# Exploring a minibinder's interface with an ABM domain-containing protein

The target is an ABM domain-containing protein from Actinomycetes.

Target sequence: MPDQGVTFINVIEVAAADVDAFVDQWRERAALMRTAPGFRDVRLHRALLPDTRFQLINVAHWDSAEACEAAGLNPTVVASVDQARRVATANPALYEVVAEFP

Starting binder: MMTYEEEREYVKRLAERMYEQYKEEGVNKEEVLDKFLVYLENFLNKDALGLDDSDIEEIVSELFQ

The predicted pose of the binder on its target:
């Protein structure tokens, strides 16, 4: 549904010891992404248990798939994620809402 | 469900958009390919695409012809 936008979710595999450094670098990337056309909001979620395989989950909301796709093409953003992948494995996808309940 | 041709066209449009953003920096084909692979890995579900790295290389090469 166009007015609900799309959800970008990246399920991130990173060692627990590297989470704090990853979050710091992520903040710099997010500052750029938040200025991109069609950006709505973003939250980076940290696992509550230390042995959780996916220590971080990034959830972002965009006006459209096209807006999200375009924002990721920014050369500075690409360079930033290129560095991040040295310690983390990304599992990204775009989603739409298909059901909601209060 | 996208067909192979639909997936190839979708990826080609993304590669064209990346090229447009980088072309003023004087990038060559190898640089664009490297950046595009990083992009695909970090912003799309690359494993759900029915394209392998050879397909991606071919698509990027077409931008320089």
């Amino acid at each position: 549904m166009p007015d609900q936008g799309v959800t970008f979710i990246n399920v991130i595999e990173v060692a627990a010891a590297d989470v704090d450094a990853f979050v710091d670098q992520w903040r710099e990337r997010a500052a750029l992404m938040r200025t991109a056309p069609g950006f709505r909001d973003v939250r980076l979620h940290r696992a509550l248990l230390p042995d959780t395989r996916f220590q971080l989950i990034n959830v972002a909301h965009w006006d459209s798939a096209e807006a999200c796709e375009a924002a990721g093409l920014n050369p500075t953003v690409v360079a930033s994620v290129d560095q991040a992948r040295r310690v983390a494995t990304a599992n990204p996808a775009l989603y739409e809402v298909v059901a909601e309940f209060p | 469900m996208m067909t192979y041709e639909e997936e190839r066209e979708y990826v080609k449009r993304l590669a064209e958009r990346m090229y447009e953003q980088y072309k003023e920096e004087g990038v060559n084909k190898e640089e664009v390919l490297d950046k595009f692979l990083v992009y695909l890995e970090n912003f799309l579900n690359k494993d759900a695409l029915g394209l392998d790295d050879s397909d991606i290389e071919e698509i990027v090469s077409e931008l320089f012809q």

Every structure and outcome here comes from computation, and none rests on a binding measurement.

## The binder's first helix

What follows from changing Y to F at position 10 of the binder? Y10 rests against the target's E69 and hydrogen bonds to it.

Prediction: The variant comes out behind, so the starting design remains the current lead. F10 still lies against E69 and binder L44 gains contact there, but the hydrogen bond is gone. The tyrosine hydroxyl probably matters as a polar partner for this acidic residue.

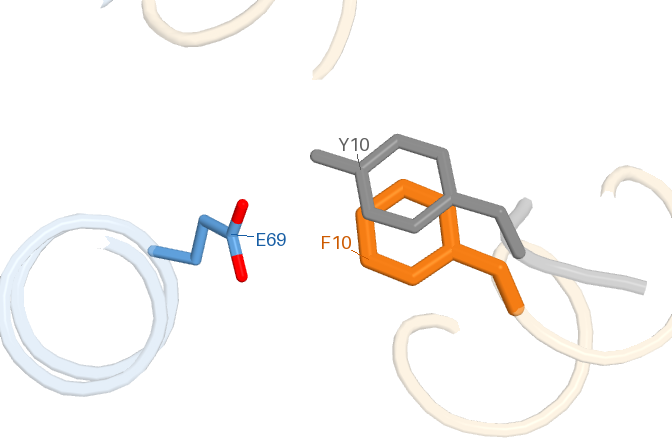
Y to F at position 10 beside target E69, with the old side chain in gray, the new one in orange and the target in blue. These views use one predicted model apiece and draw its polar contacts as dashes; the text goes by what most predictions agree on, which may be fewer bonds.

How does the binder respond to Y to L at position 22? Y22 lies against the target's P75.

Prediction: Computed binding is about level, and the lead stays. L22 keeps the P75 contact, while binder L44 picks up target E69. A smaller nonpolar side chain appears able to cover the proline about as well.

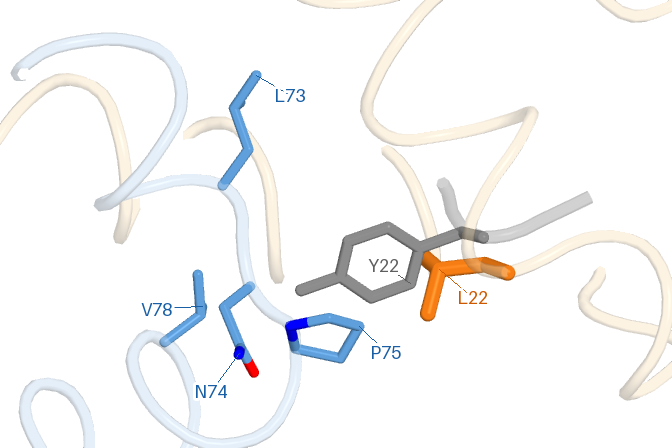
Y to L at position 22, with target L73, N74, P75 and V78.

What about Q to R at position 21, where the glutamine touches the target's L73?

Prediction: There is little change, and the replacement is not kept. R21 stays against L73 and adds a hydrogen bond to the backbone of target A70. That bond may only just repay the cost of ordering a long, flexible side chain.

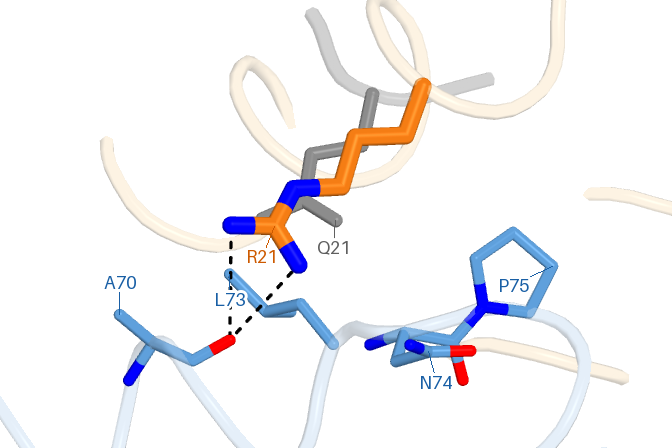
Q to R at position 21, with target A70, L73, N74 and P75.

## The second helix and its adjoining loop

What does Y to F at position 39 do? This tyrosine in the second helix sits against the target's G72 and L73 and hydrogen bonds to the backbone of target E69.

Prediction: Computed binding goes up, and this variant becomes the current lead. F39 gives up the hydrogen bond but fits against E69, G72 and L73, while binder F43 now reaches target M33. Removing the hydroxyl may let both rings settle more closely. The same replacement thus has opposite effects at positions 10 and 39.

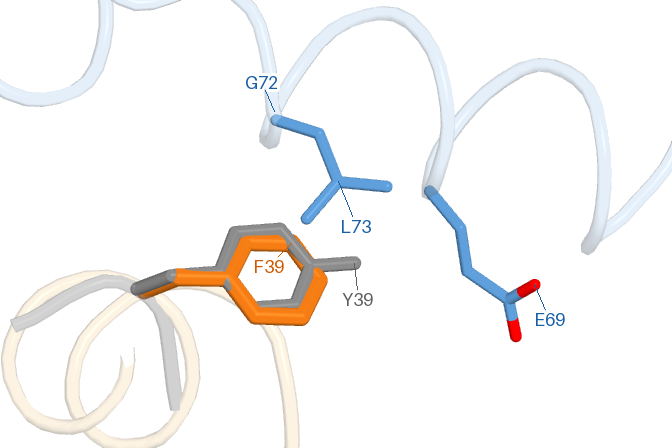
Y to F at position 39, with target E69, G72 and L73.

What happens with Y to R at position 22, V to I at position 38 and N to D at position 42 together? On the target, Y22 touches P75, N42 touches V81, and V38 meets V78, V81, D82 and R85.

Prediction: The variant falls far behind the current lead and is dropped. The old contacts persist, and R22 adds a hydrogen bond to the backbone of target L73, so contacts alone do not explain the loss. Placing charges against nonpolar P75 and V81 could be costly, but this variant cannot separate the effects.

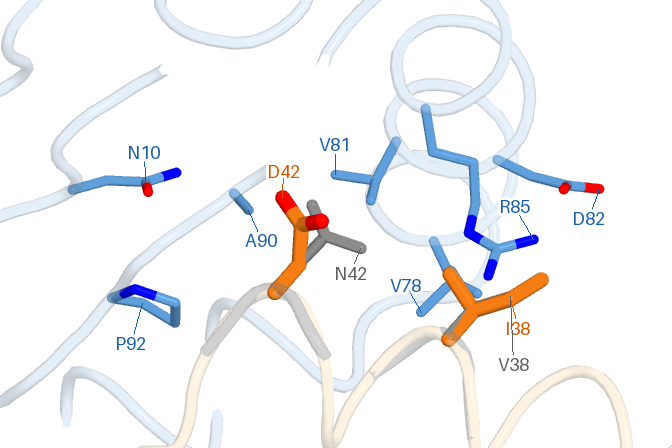
V to I at position 38 and N to D at position 42, with target V78, V81, D82 and R85 among the residues drawn.

How does N to V at position 45 fare? In the current lead, this loop asparagine only grazes the target's P92 and A93.

Prediction: Computed binding drops sharply, and N45 stays. V45 rests on A93, while binder Q21 loses a contact with target P75. These small shifts hardly account for the outcome. A side chain that branches so near the backbone may suit the loop's shape poorly.

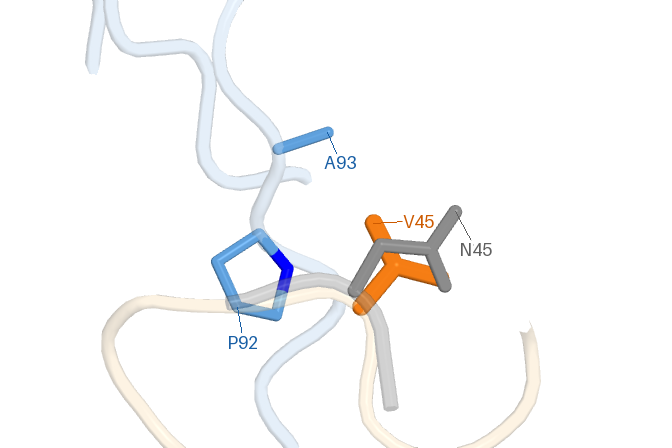
N to V at position 45, with target P92 and A93.

What is the effect of F to T at position 43? At the end of the second helix, F43 nestles among the target's F8, M33, G72, V77 and V81.

Prediction: The lead holds, as the variant comes out behind. T43 merely brushes the surrounding residues, and binder R17 loses its salt bridge to target E69. Threonine is probably too small and polar to fill this hydrophobic pocket.

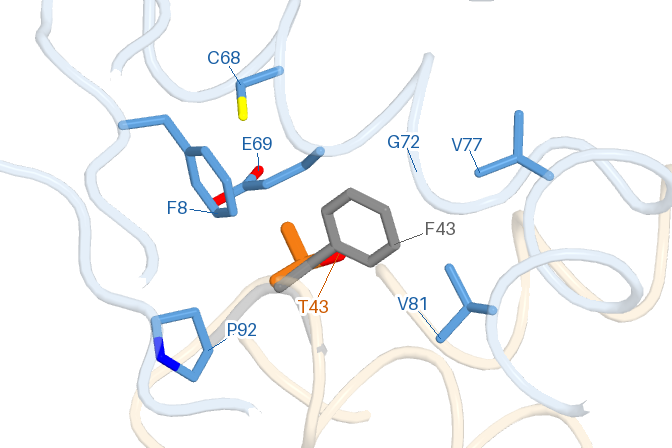
F to T at position 43, with nearby target residues including F8, G72, V77 and V81.

What comes of combining L to M at position 14, E to Y at position 41 and N to F at position 42? L14, in the first helix, touches target E69, E41 forms a salt bridge with target R85, and N42 touches target V81.

Prediction: Computed binding goes down, and none of these is kept. M14 retains E69, and F42 spans target V81 and A90. Y41 lies along target R85, T89 and A90 and hydrogen bonds to the backbone of A88 and A90. The broader contact may not make up for the lost salt bridge, though no single replacement can be blamed.

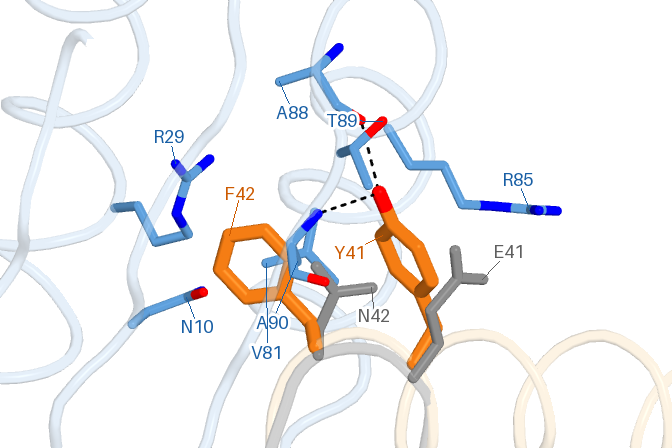
N to F at position 42 and E to Y at position 41, with target residues including V81, R85, A88, T89 and A90.

What if N to S at position 42, F to N at position 43 and L to N at position 44 come together? N42 meets target V81, F43 fills the pocket by target F8, and L44 in the loop lightly touches target E69 and P92.

Prediction: This variant ends up far behind and is set aside. S42 and N44 make only glancing contacts, N43 leans on E69 instead of filling the pocket, and the salt bridge from binder R17 to E69 disappears. Emptying the pocket is a likely contributor, in keeping with the threonine result at position 43.

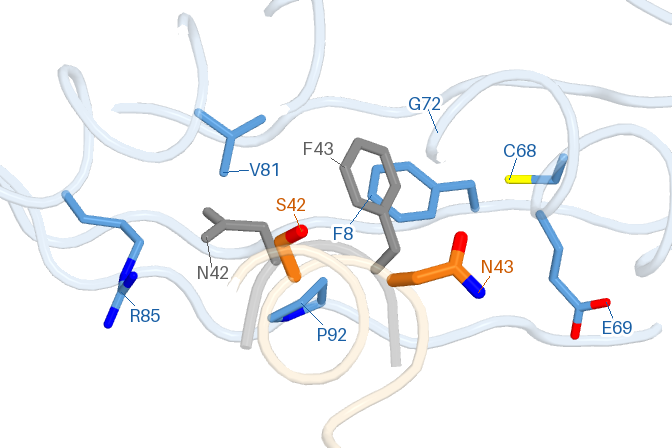
F to N at position 43 and N to S at position 42, with target residues including F8, E69, G72, V81 and P92.

## Along the target's helical face

How does the interface take R to K at position 17, Y to H at position 22 and V to T at position 38? R17 pairs with target E69 and touches A70 and L73. Y22 covers target P75, and V38 meets target V78, V81, D82 and R85.

Prediction: Computed binding declines, leaving the lead unchanged. K17 switches its salt bridge to target E66 and keeps L73. H22 touches P75 and V78 and hydrogen bonds to the L73 backbone. T38 loses R85, and binder D34 now sits close to target D82. Repulsion between these acids may contribute, but the causes remain entangled.

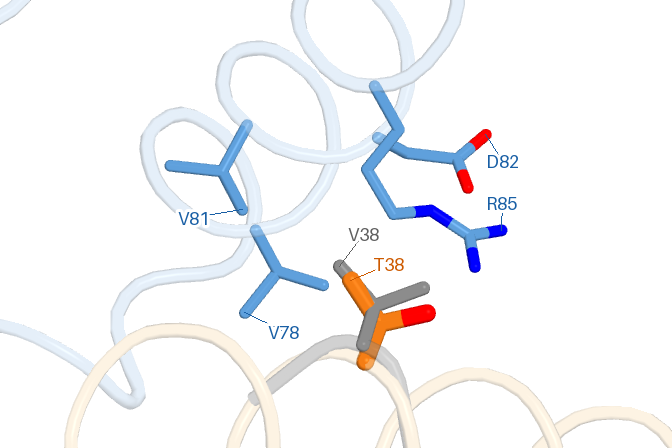
V to T at position 38, with target V78, V81, D82 and R85.

What does M to K at position 18 bring? M18, in the first helix, lies against the target's L73.

Prediction: The variant trails by a wide margin and is discarded. Its placement on the target is too uncertain for new contacts to be described. A plausible reason is that lysine brings a charge into nonpolar surroundings near L73.

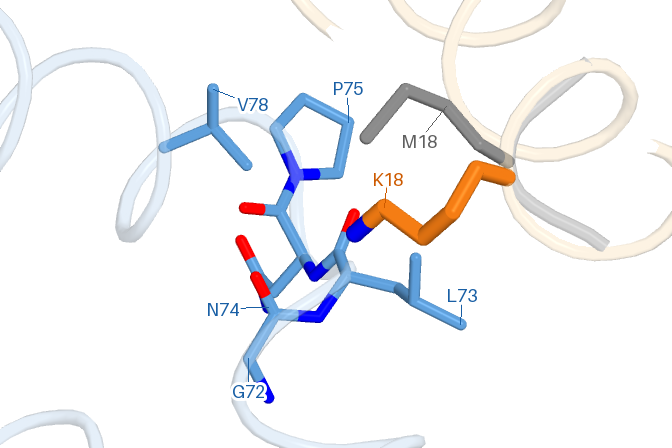
M to K at position 18, laid onto the earlier design's pose, with target G72, L73, N74, P75 and V78.

And R to V at position 17? The arginine makes a salt bridge with target E69 and lies across target A70 and L73.

Prediction: Computed binding goes down, so R17 stays in the lead. V17 touches only L73, which binder F36 now also meets. Valine loses both the charge pair and the A70 contact, and may be too short to offer much in exchange.

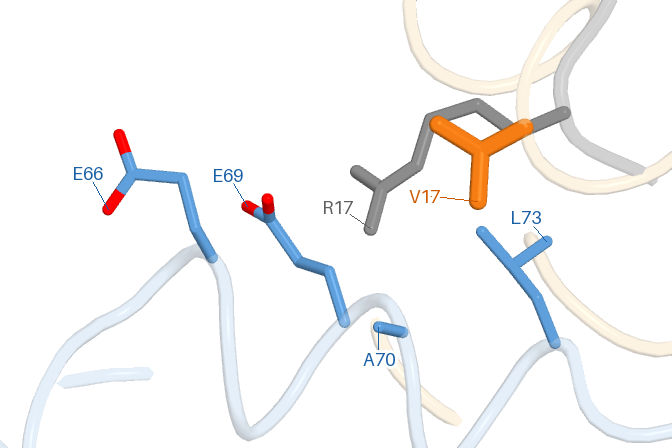
R to V at position 17, with target E66, E69, A70 and L73.

What does V to I at position 38 do alone? V38 sits among the target's V78, V81, D82 and R85.

Prediction: The two designs are roughly even, and valine is retained. I38 keeps V78, D82 and R85 but loses V81. Since isoleucine is tolerated, the steep loss when it accompanied R22 and D42 more likely comes from those replacements or from the combination.

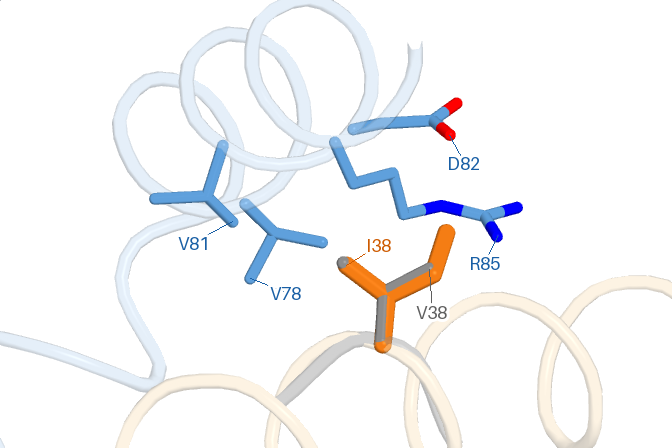
V to I at position 38, with target V78, V81, D82 and R85.

## Across the binder's loop and helices

What results from N to D at position 45? The loop asparagine makes only faint contact with the target's P92 and A93.

Prediction: The variant comes out ahead and becomes the current lead, carrying both F39 and D45. D45 rests on A93. Valine did too, so that contact cannot explain the gain. Aspartate resembles asparagine in shape and may support the loop's conformation.

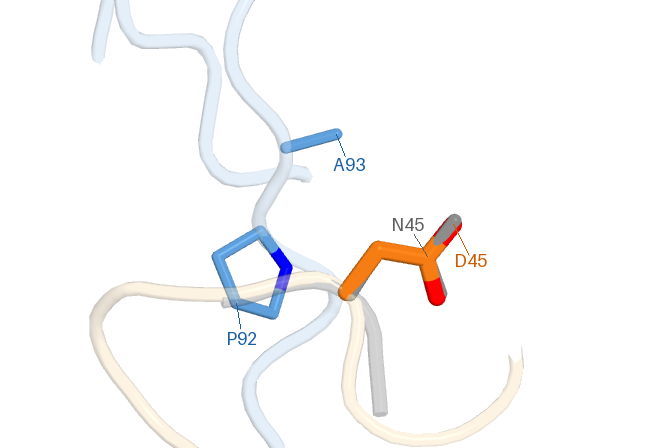
N to D at position 45, with target P92 and A93.

What is the joint effect of R to L at position 17, M to G at position 18 and D to Y at position 34? R17 pairs with target E69, both R17 and M18 touch target L73, and D34 in the second helix has no lasting target contact.

Prediction: Computed binding rises, and the current lead takes on all three replacements. L17 covers target A70 and L73, which G18 only skims. Y34 rests on target D82 and hydrogen bonds to D82 and R85. Binder Y22 and F36 close in on L73, with Y22 also bonding to its backbone, while binder V38 loses target V81.

Glycine may make room for those rings, and tyrosine removes an acid near D82, but the credit cannot be divided. In this setting, neither the R17 salt bridge nor the M18 side chain appears essential.

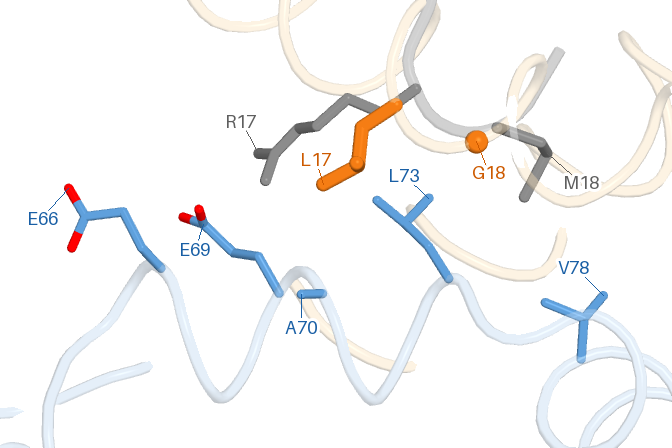
R to L at position 17 and M to G at position 18, with target E66, E69, A70, L73 and V78.

How does Q to K at position 21 compare? In the current lead, Q21 touches the target's P75.

Prediction: Computed binding barely moves, and glutamine stays. K21 trades P75 for target L73. Together with the arginine result, this suggests that the position accepts various long polar side chains.

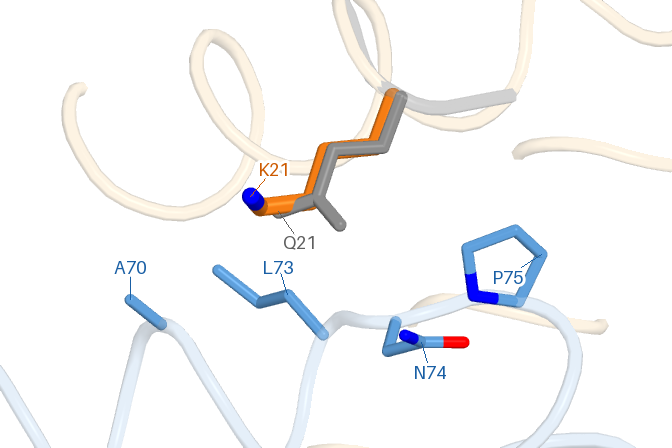
Q to K at position 21, with target A70, L73, N74 and P75.

What about E to Q at position 58? This glutamate in the third helix makes no sustained contact with the target.

Prediction: The outcome is essentially unchanged, and the lead stands. Q58 also stays clear of the target, which probably explains why removing the charge matters so little.

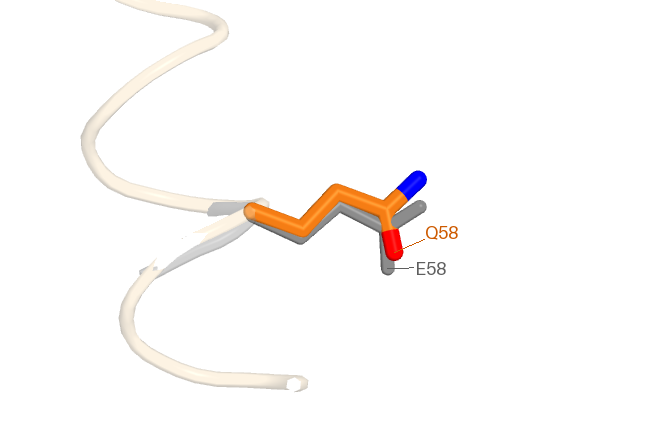
E to Q at position 58, with no target residue near enough to be drawn.

## What this target wants from a binder

The best design overall carries L17, G18, Y34, F39 and D45. It comes out far ahead of the start in the prediction, with a confidently modelled interface.

Final binder: MMTYEEEREYVKRLAELGYEQYKEEGVNKEEVLYKFLVFLENFLDKDALGLDDSDIEEIVSELFQ

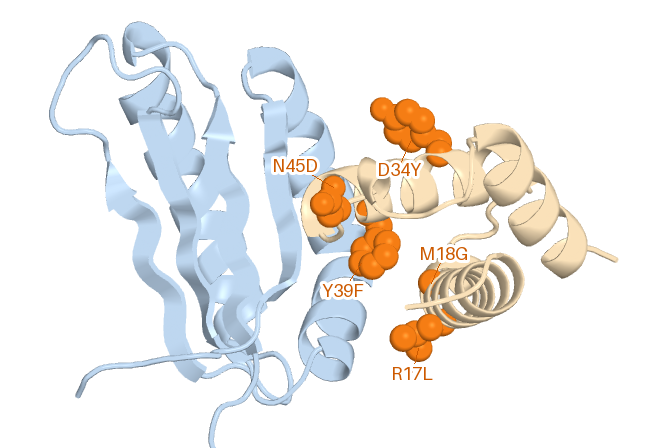
The whole final complex, with the target in pale blue, the binder in pale orange and side chains that differ from the start as orange spheres.

The predictions favor a nonpolar center. Binder F43 fills the pocket formed by target F8, M33, G72, V77 and V81, and phenylalanine is preferred to tyrosine at position 39, against target G72 and L73. Binder L17, Y22 and F36 gather around L73, an arrangement reached with G18 and Y34 also present. Valine or isoleucine serves at position 38, by target V78.

Around this center, the favored design supplies polar partners. Binder Y10 hydrogen bonds to target E69, Y34 engages target D82 and R85, and E41 pairs with R85, though only Y10 is tested alone. Aspartate is favored at loop position 45, beside target P92 and A93. Positions 21 and 58 tolerate the polar replacements tried.

The predictions argue against small polar residues at position 43, lysine at 18, valine at 17 or 45, and removing the hydroxyl at 10. They also lean toward keeping N42, although its replacements are tried only in combinations.